User: The target is a DinB superfamily protein from an unclassified Methylobacterium: MLAGGRATTLTAARISLLLESIQAKRSELVAVIDDLQSRPSSGNAQVDWINADLCVDAIHGLGHIDQMLRLLEVMQPDTAIKDPPG

The starting design is a 93-residue minibinder: SPEEERILREMQREAREIARDILEEHGIRSERERERLARRVMASPELQRLLRDFARFRYRILRGPEARSLTHAFLLLLANHFVRQVLAEERAA

Structure prediction before any mutation:
């Protein structure tokens, strides 16, 4: 449905699809963090260290996703297609 | 890592190209002016920090075929945001 706009143009429909895609990824990442944080110690220090490292990376990623969602909320669609500059 | 750096450089090139296209859509018809403003967009420390953090996220977490699609969506959002910021600063000055 978005094939009618230019690739660089943000329309309301494209923003909605971006929001939906980013929120789906956020839910996946939250599930990964919950899984990693709920794991008991494996008894293997290397495995435990790797899992802790992945969890830290996932938490940082969640922070960036939340910043993207915040930016999307404050952005207005601005396309050269809508109206000529006044 | 070298792969993270490669991803970051690819994203920087794509963001610059998108910014130039958005500037054209905002009526910046001069190629020289688009290049000047795109360089100013890319010089933003906030933009560079976001690109670097997303490159790490893409490398470590974001897997599969949707990685490029989501990256492109991020770059569109990011470029639109900072182009608008730079243009607003130009008008205020």

How does it sit on the target?

Advisor: Mainly through its third and fourth helices. On helix 3, binder F54 rests on target M68, binder F57 lies against target L29, G61 and I65, and binder R60 forms salt bridges with target D53 and D57. On helix 4, binder F74, L77, N80 and H81 cover a hydrophobic patch made of target L10, M68, L71, L72 and M75. Helix 1 meets the target loop around T8. All structures and outcomes described here are unverified predictions from a model, not measurements.

User: Taking that design as the reference, what does the binder mutation L76E do?

Advisor: It is predicted to bind worse. L76, on helix 4, rests against target T8, whereas the mutant has no reliable pose. Putting a charge in place of that nonpolar contact may be costly.

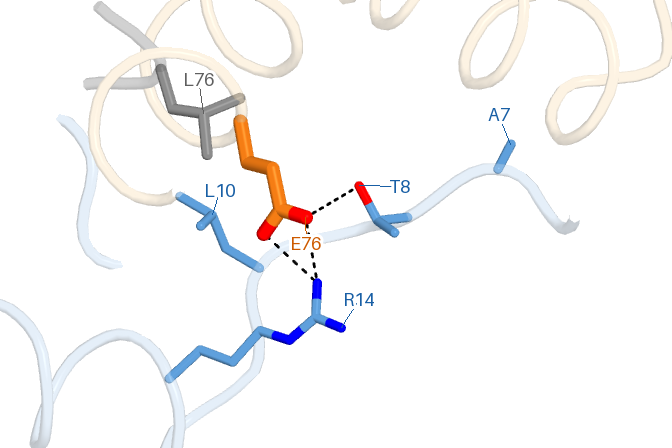
L76E near target T8, L10 and R14, with the old side chain gray, the new one orange and target residues blue. These views use one predicted model apiece and draw its polar contacts as dashes; the discussion ignores those that don't recur across predictions.

User: What about F54R?

Advisor: This mutant underperforms in silico. The phenylalanine on helix 3 lies against target M68, and with arginine the binder cannot be placed with confidence. An aromatic ring probably suits the methionine better than a charged group does.

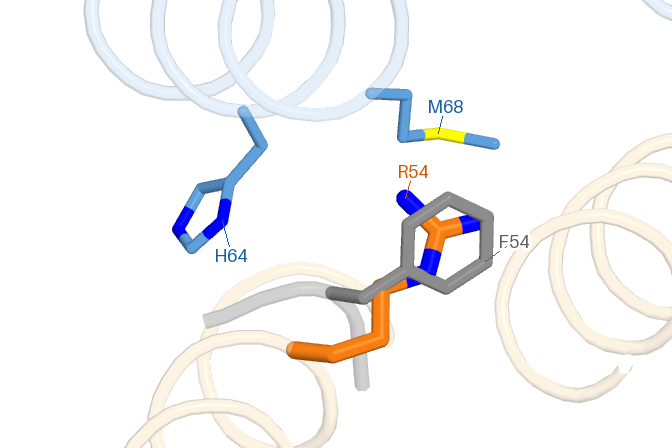
F54R beside target H64 and M68.

User: And N80H?

Advisor: Predicted affinity increases greatly, and this mutant becomes the reference. On helix 4, asparagine touches target L10 and M75. Histidine keeps both contacts and adds a hydrogen bond to the backbone of target T8, plausibly because it reaches farther. Other contacts rearrange too: binder F54 gains target H64, for example, while binder F57 loses target I65.

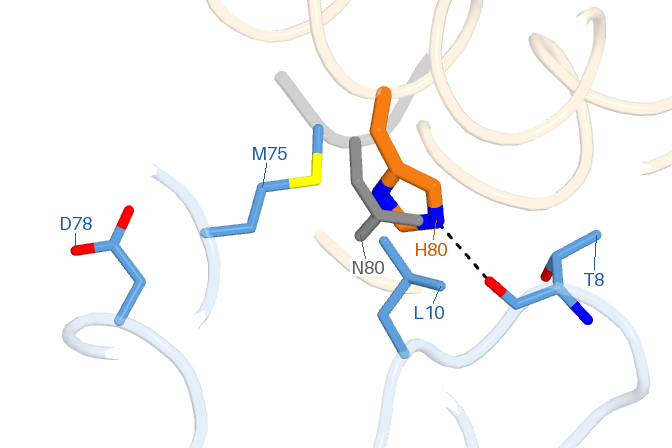
N80H among target T8, L10 and M75.

User: How does I61N fare?

Advisor: The modelled interaction gets much weaker. I61, on helix 3, nestles against target L54, D57 and A58. With asparagine the binder shifts, the new side chain only grazes target K25, and binder E25 loses its hold on target T9. The branched hydrophobic side chain seems to anchor this end of the helix in a way a polar amide cannot.

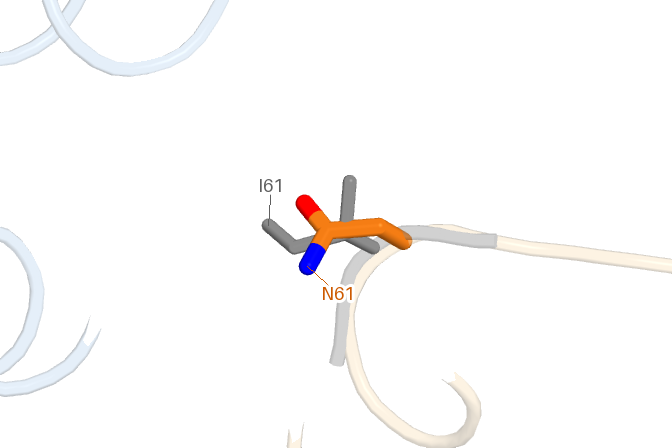
I61N, with the old binder laid onto the new pose.

User: What happens with L78I?

Advisor: It is predicted to be tolerated, with no clear gain, so the reference stays. At this helix 4 position, leucine and isoleucine both merely brush target L71, so moving the branch point changes little at the interface.

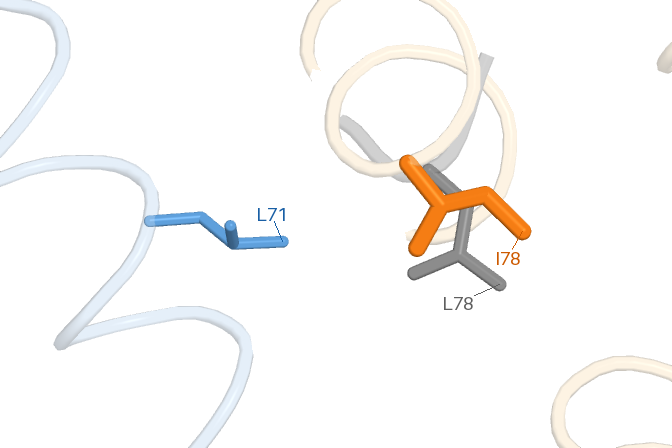
L78I beside target L71.

User: What does E25K do?

Advisor: Predicted affinity is about the same, and the mutation is not kept. E25, on helix 1, hydrogen-bonds to target T8 and T9. Lysine bonds to target T8 and the backbone of G5 while leaning on T9. These uncharged polar partners can apparently accommodate either charge.

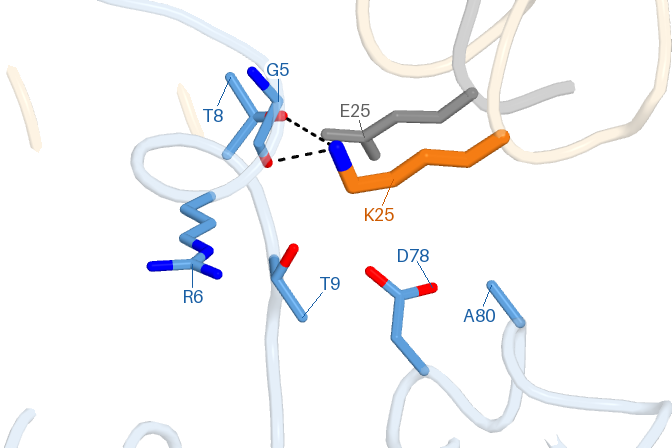
E25K near target G5, R6, T8 and T9.

User: And H80S?

Advisor: This mutant is predicted to bind far worse. Serine still touches target L10, but loses histidine's contact with target M75 and its hydrogen bond to the T8 backbone. It is probably too short to span the site. A salt bridge from binder R56 to target D57 also disappears.

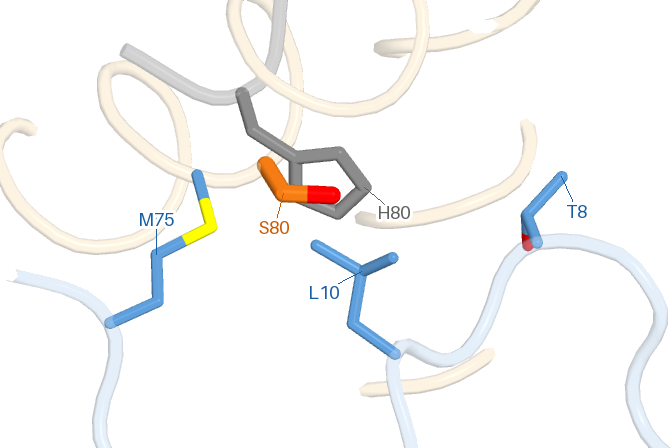
H80S among target T8, L10 and M75.

User: How about E25Y?

Advisor: The modelled interaction is about as strong as before, so E25 stays. Tyrosine leaves target T8 and T9 to lie against target D78 and hydrogen-bond to the backbone of T79. The new contacts may offset the old, or neither set may contribute much.

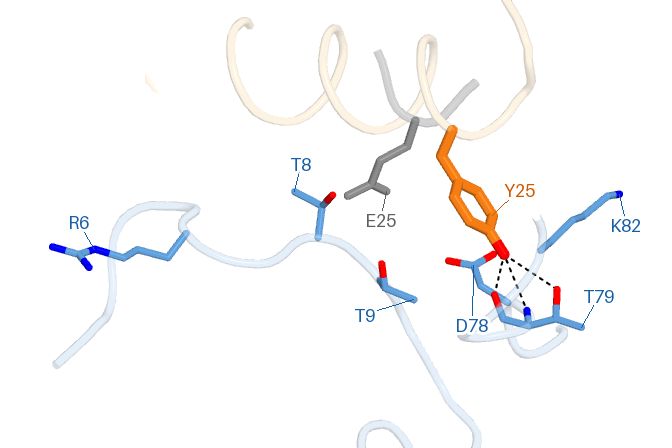
E25Y with target T8, T9, D78 and T79.

User: What is the effect of L78Q?

Advisor: It outperforms the reference in silico and is carried forward with N80H. Where leucine only skims target L71, glutamine forms a hydrogen bond to target Q67. Since isoleucine makes no difference here, the gain likely comes from pairing an amide with a polar neighbour at the edge of the hydrophobic patch.

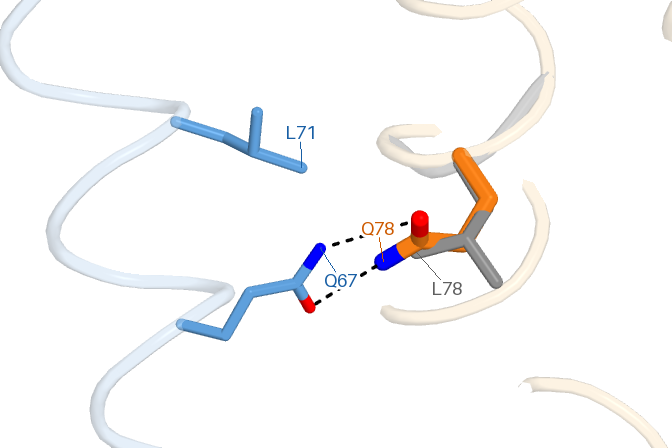
L78Q beside target Q67 and L71.

User: What does E25Y do on this background?

Advisor: Predicted binding is essentially unchanged, and the reference remains N80H+L78Q. Tyrosine again gives up the bonds to target T8 and T9 and rests on target D78, this time without the bond to T79.

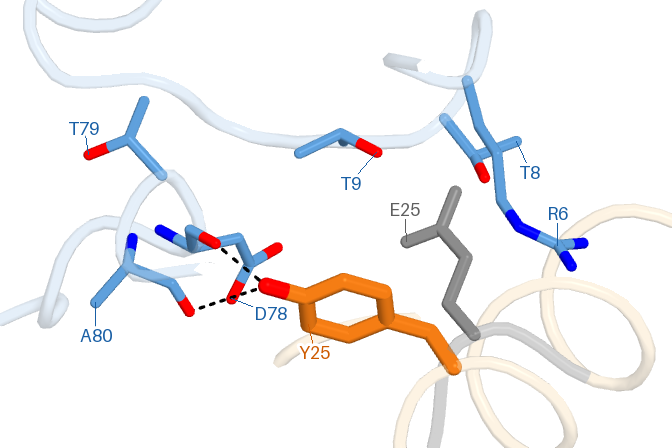
E25Y near target T8, T9, D78 and A80.

User: And binder D53G?

Advisor: It is predicted to be advantageous, making N80H+L78Q+D53G the reference. Both aspartate and glycine at this helix 3 position have only marginal contact with target H64, so their own contacts do not explain the gain. Elsewhere, binder F54 gains a backbone hydrogen bond to target H64, binder R60 settles against target D57, and binder L70 meets target I65. Removing the side chain may let the helices seat more closely.

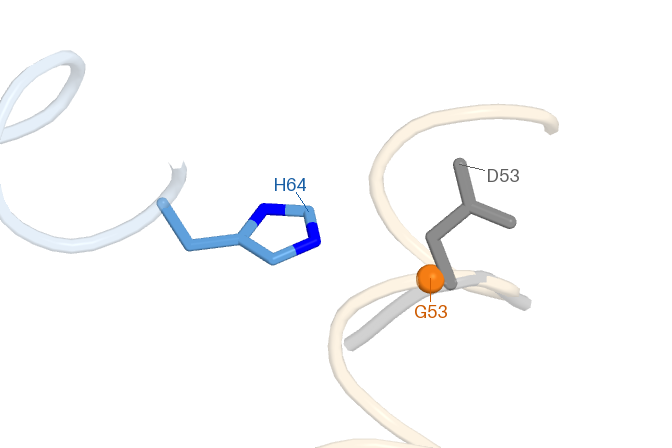
D53G beside target H64.

User: How does E25A compare?

Advisor: It performs on a par with the reference in silico and is not adopted. Alanine loses the bonds to target T8 and T9 and makes no lasting contact of its own, although binder R84 gains a hydrogen bond to the backbone of target Q76. This suggests that the glutamate's bonds are dispensable.

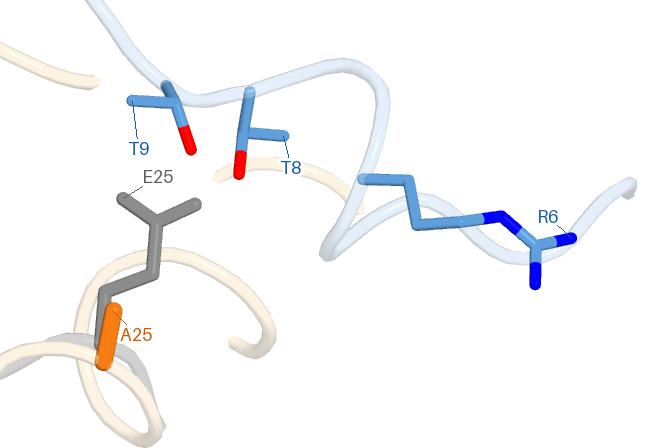
E25A near target R6, T8 and T9.

User: What about E25Y with G53 in place?

Advisor: Predicted affinity again holds level, so the reference stands. Tyrosine trades target T8 and T9 for contact with D78 and a bond to the T79 backbone. Binder R84 also bonds to the backbone of target Q76, as it does in the alanine mutant.

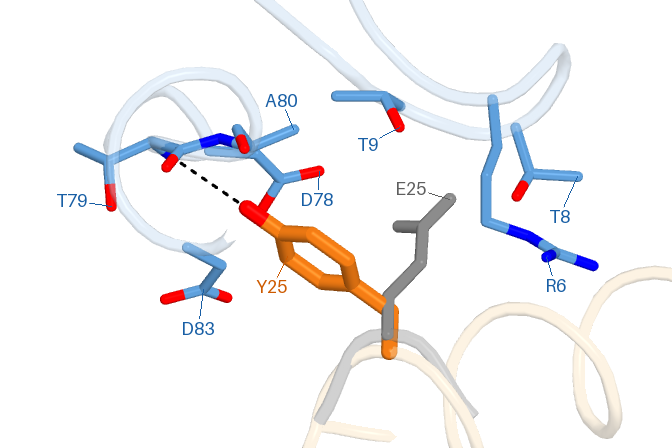
E25Y with target T8, T9, D78, T79 and D83.

User: And E25R?

Advisor: This mutation is predicted to be neutral and is left out. Arginine keeps a hydrogen bond to target T8 but drops the contacts with T9. Acidic, basic, aromatic and small side chains all fare alike here, perhaps because bonds to this loop do little more than replace bonds to water.

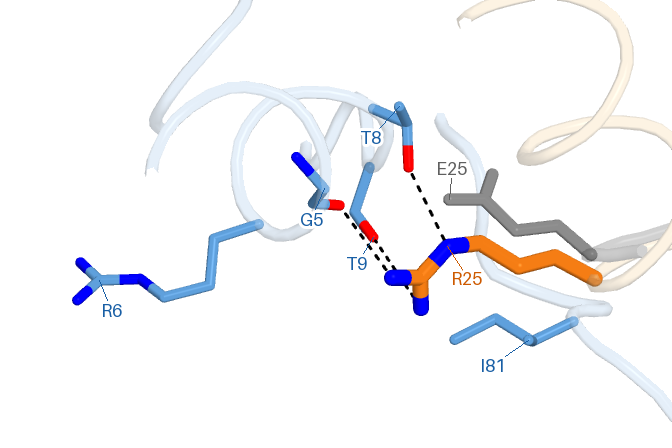
E25R near target G5, R6, T8 and T9.

User: What does L77P do?

Advisor: It is predicted to be severely damaging. In the reference, L77 sits against target M68 and L72. Proline still touches the patch, at target L71, L72 and M75, but binder Q78 loses its bond to target Q67, binder F54 its backbone bond to target H64, and binder L70 its contact with target I65. Proline lacks the backbone NH that a helix uses for hydrogen bonding, so it probably distorts helix 4 and disturbs the wider fit.

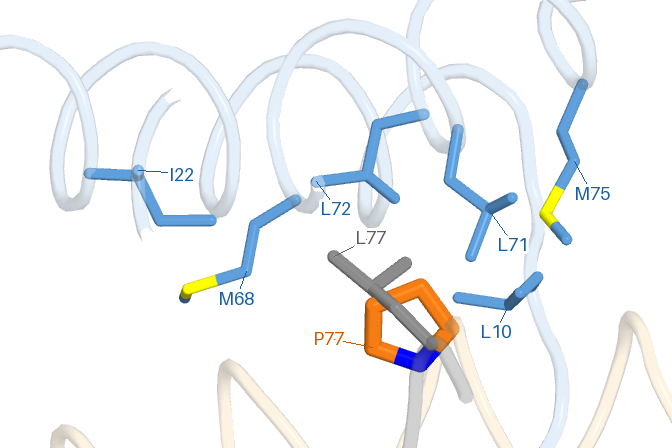
L77P among target M68, L71, L72 and M75.

User: How does H80Q fare?

Advisor: The mutant is predicted to bind about as well as the reference, which keeps histidine. Glutamine makes the same hydrogen bond to the backbone of target T8 and the same contacts with L10 and M75. The shorter asparagine and serine both miss that bond, so reach and a hydrogen-bonding tip seem to matter more than the ring.

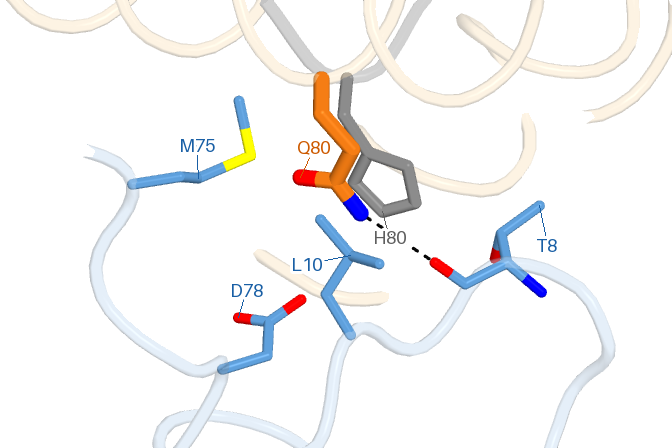
H80Q among target T8, L10 and M75.

User: And F57N?

Advisor: Predicted affinity decreases, so F57 stays. Its ring extends from helix 3 onto target L29 and G61, where glycine's lack of a side chain leaves room. Asparagine instead bonds to the backbone of target D57 and touches H64, while binder R56 loses its salt bridge to target D57. The new hydrogen bond apparently cannot make up for these losses.

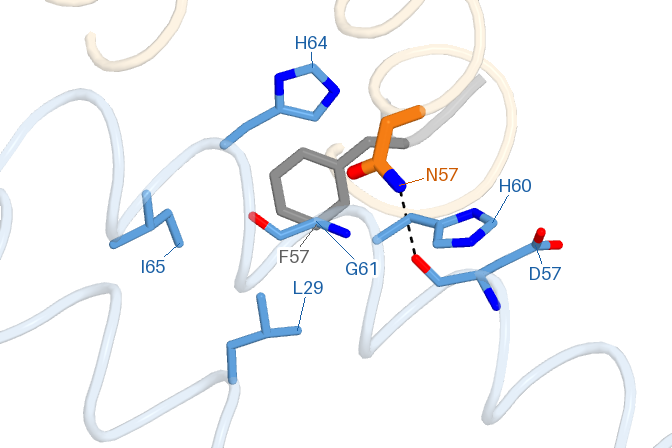
F57N with target L29, D57, G61 and H64.

User: Which design comes out best overall?

Advisor: N80H+L78Q+D53G, which has a confidently modelled interface and is predicted to bind far better than the starting design. Its sequence is: SPEEERILREMQREAREIARDILEEHGIRSERERERLARRVMASPELQRLLRGFARFRYRILRGPEARSLTHAFLLLQAHHFVRQVLAEERAA

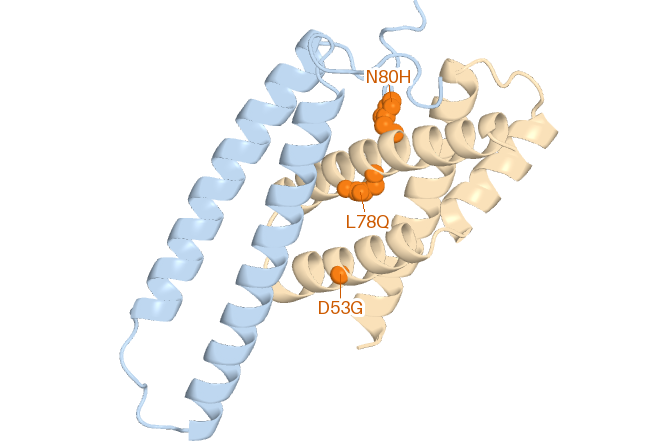
The whole final complex, with the target pale blue, the binder pale orange and the side chains that differ from the start as orange spheres.

User: What does this target want from a binder?

Advisor: The predictions favor a hydrophobic face on helices 3 and 4, with well-placed hydrogen bonds around it. On helix 3, that means aromatic F54 near target H64 and M68, aromatic F57 over target L29 and G61, and branched I61 against target L54 and A58. On helix 4, it means L76 against target T8 and L10, and L77 against target M68 and L72. Binder R56 and R60 also form salt bridges with the target's aspartates, though no mutant tests them.

Binder position 80 does best with histidine or glutamine, long enough to bond to the target T8 backbone while lying on L10 and M75. Glutamine is favored at binder position 78, facing target Q67, and glycine over aspartate at binder position 53. Binder position 25 accepts every residue tried, despite the glutamate's hydrogen bonds.

In the binder, the predictions argue against arginine at 54, glutamate at 76, a small polar amide at 57 or 61, a short side chain at 80, and proline within helix 4 at 77.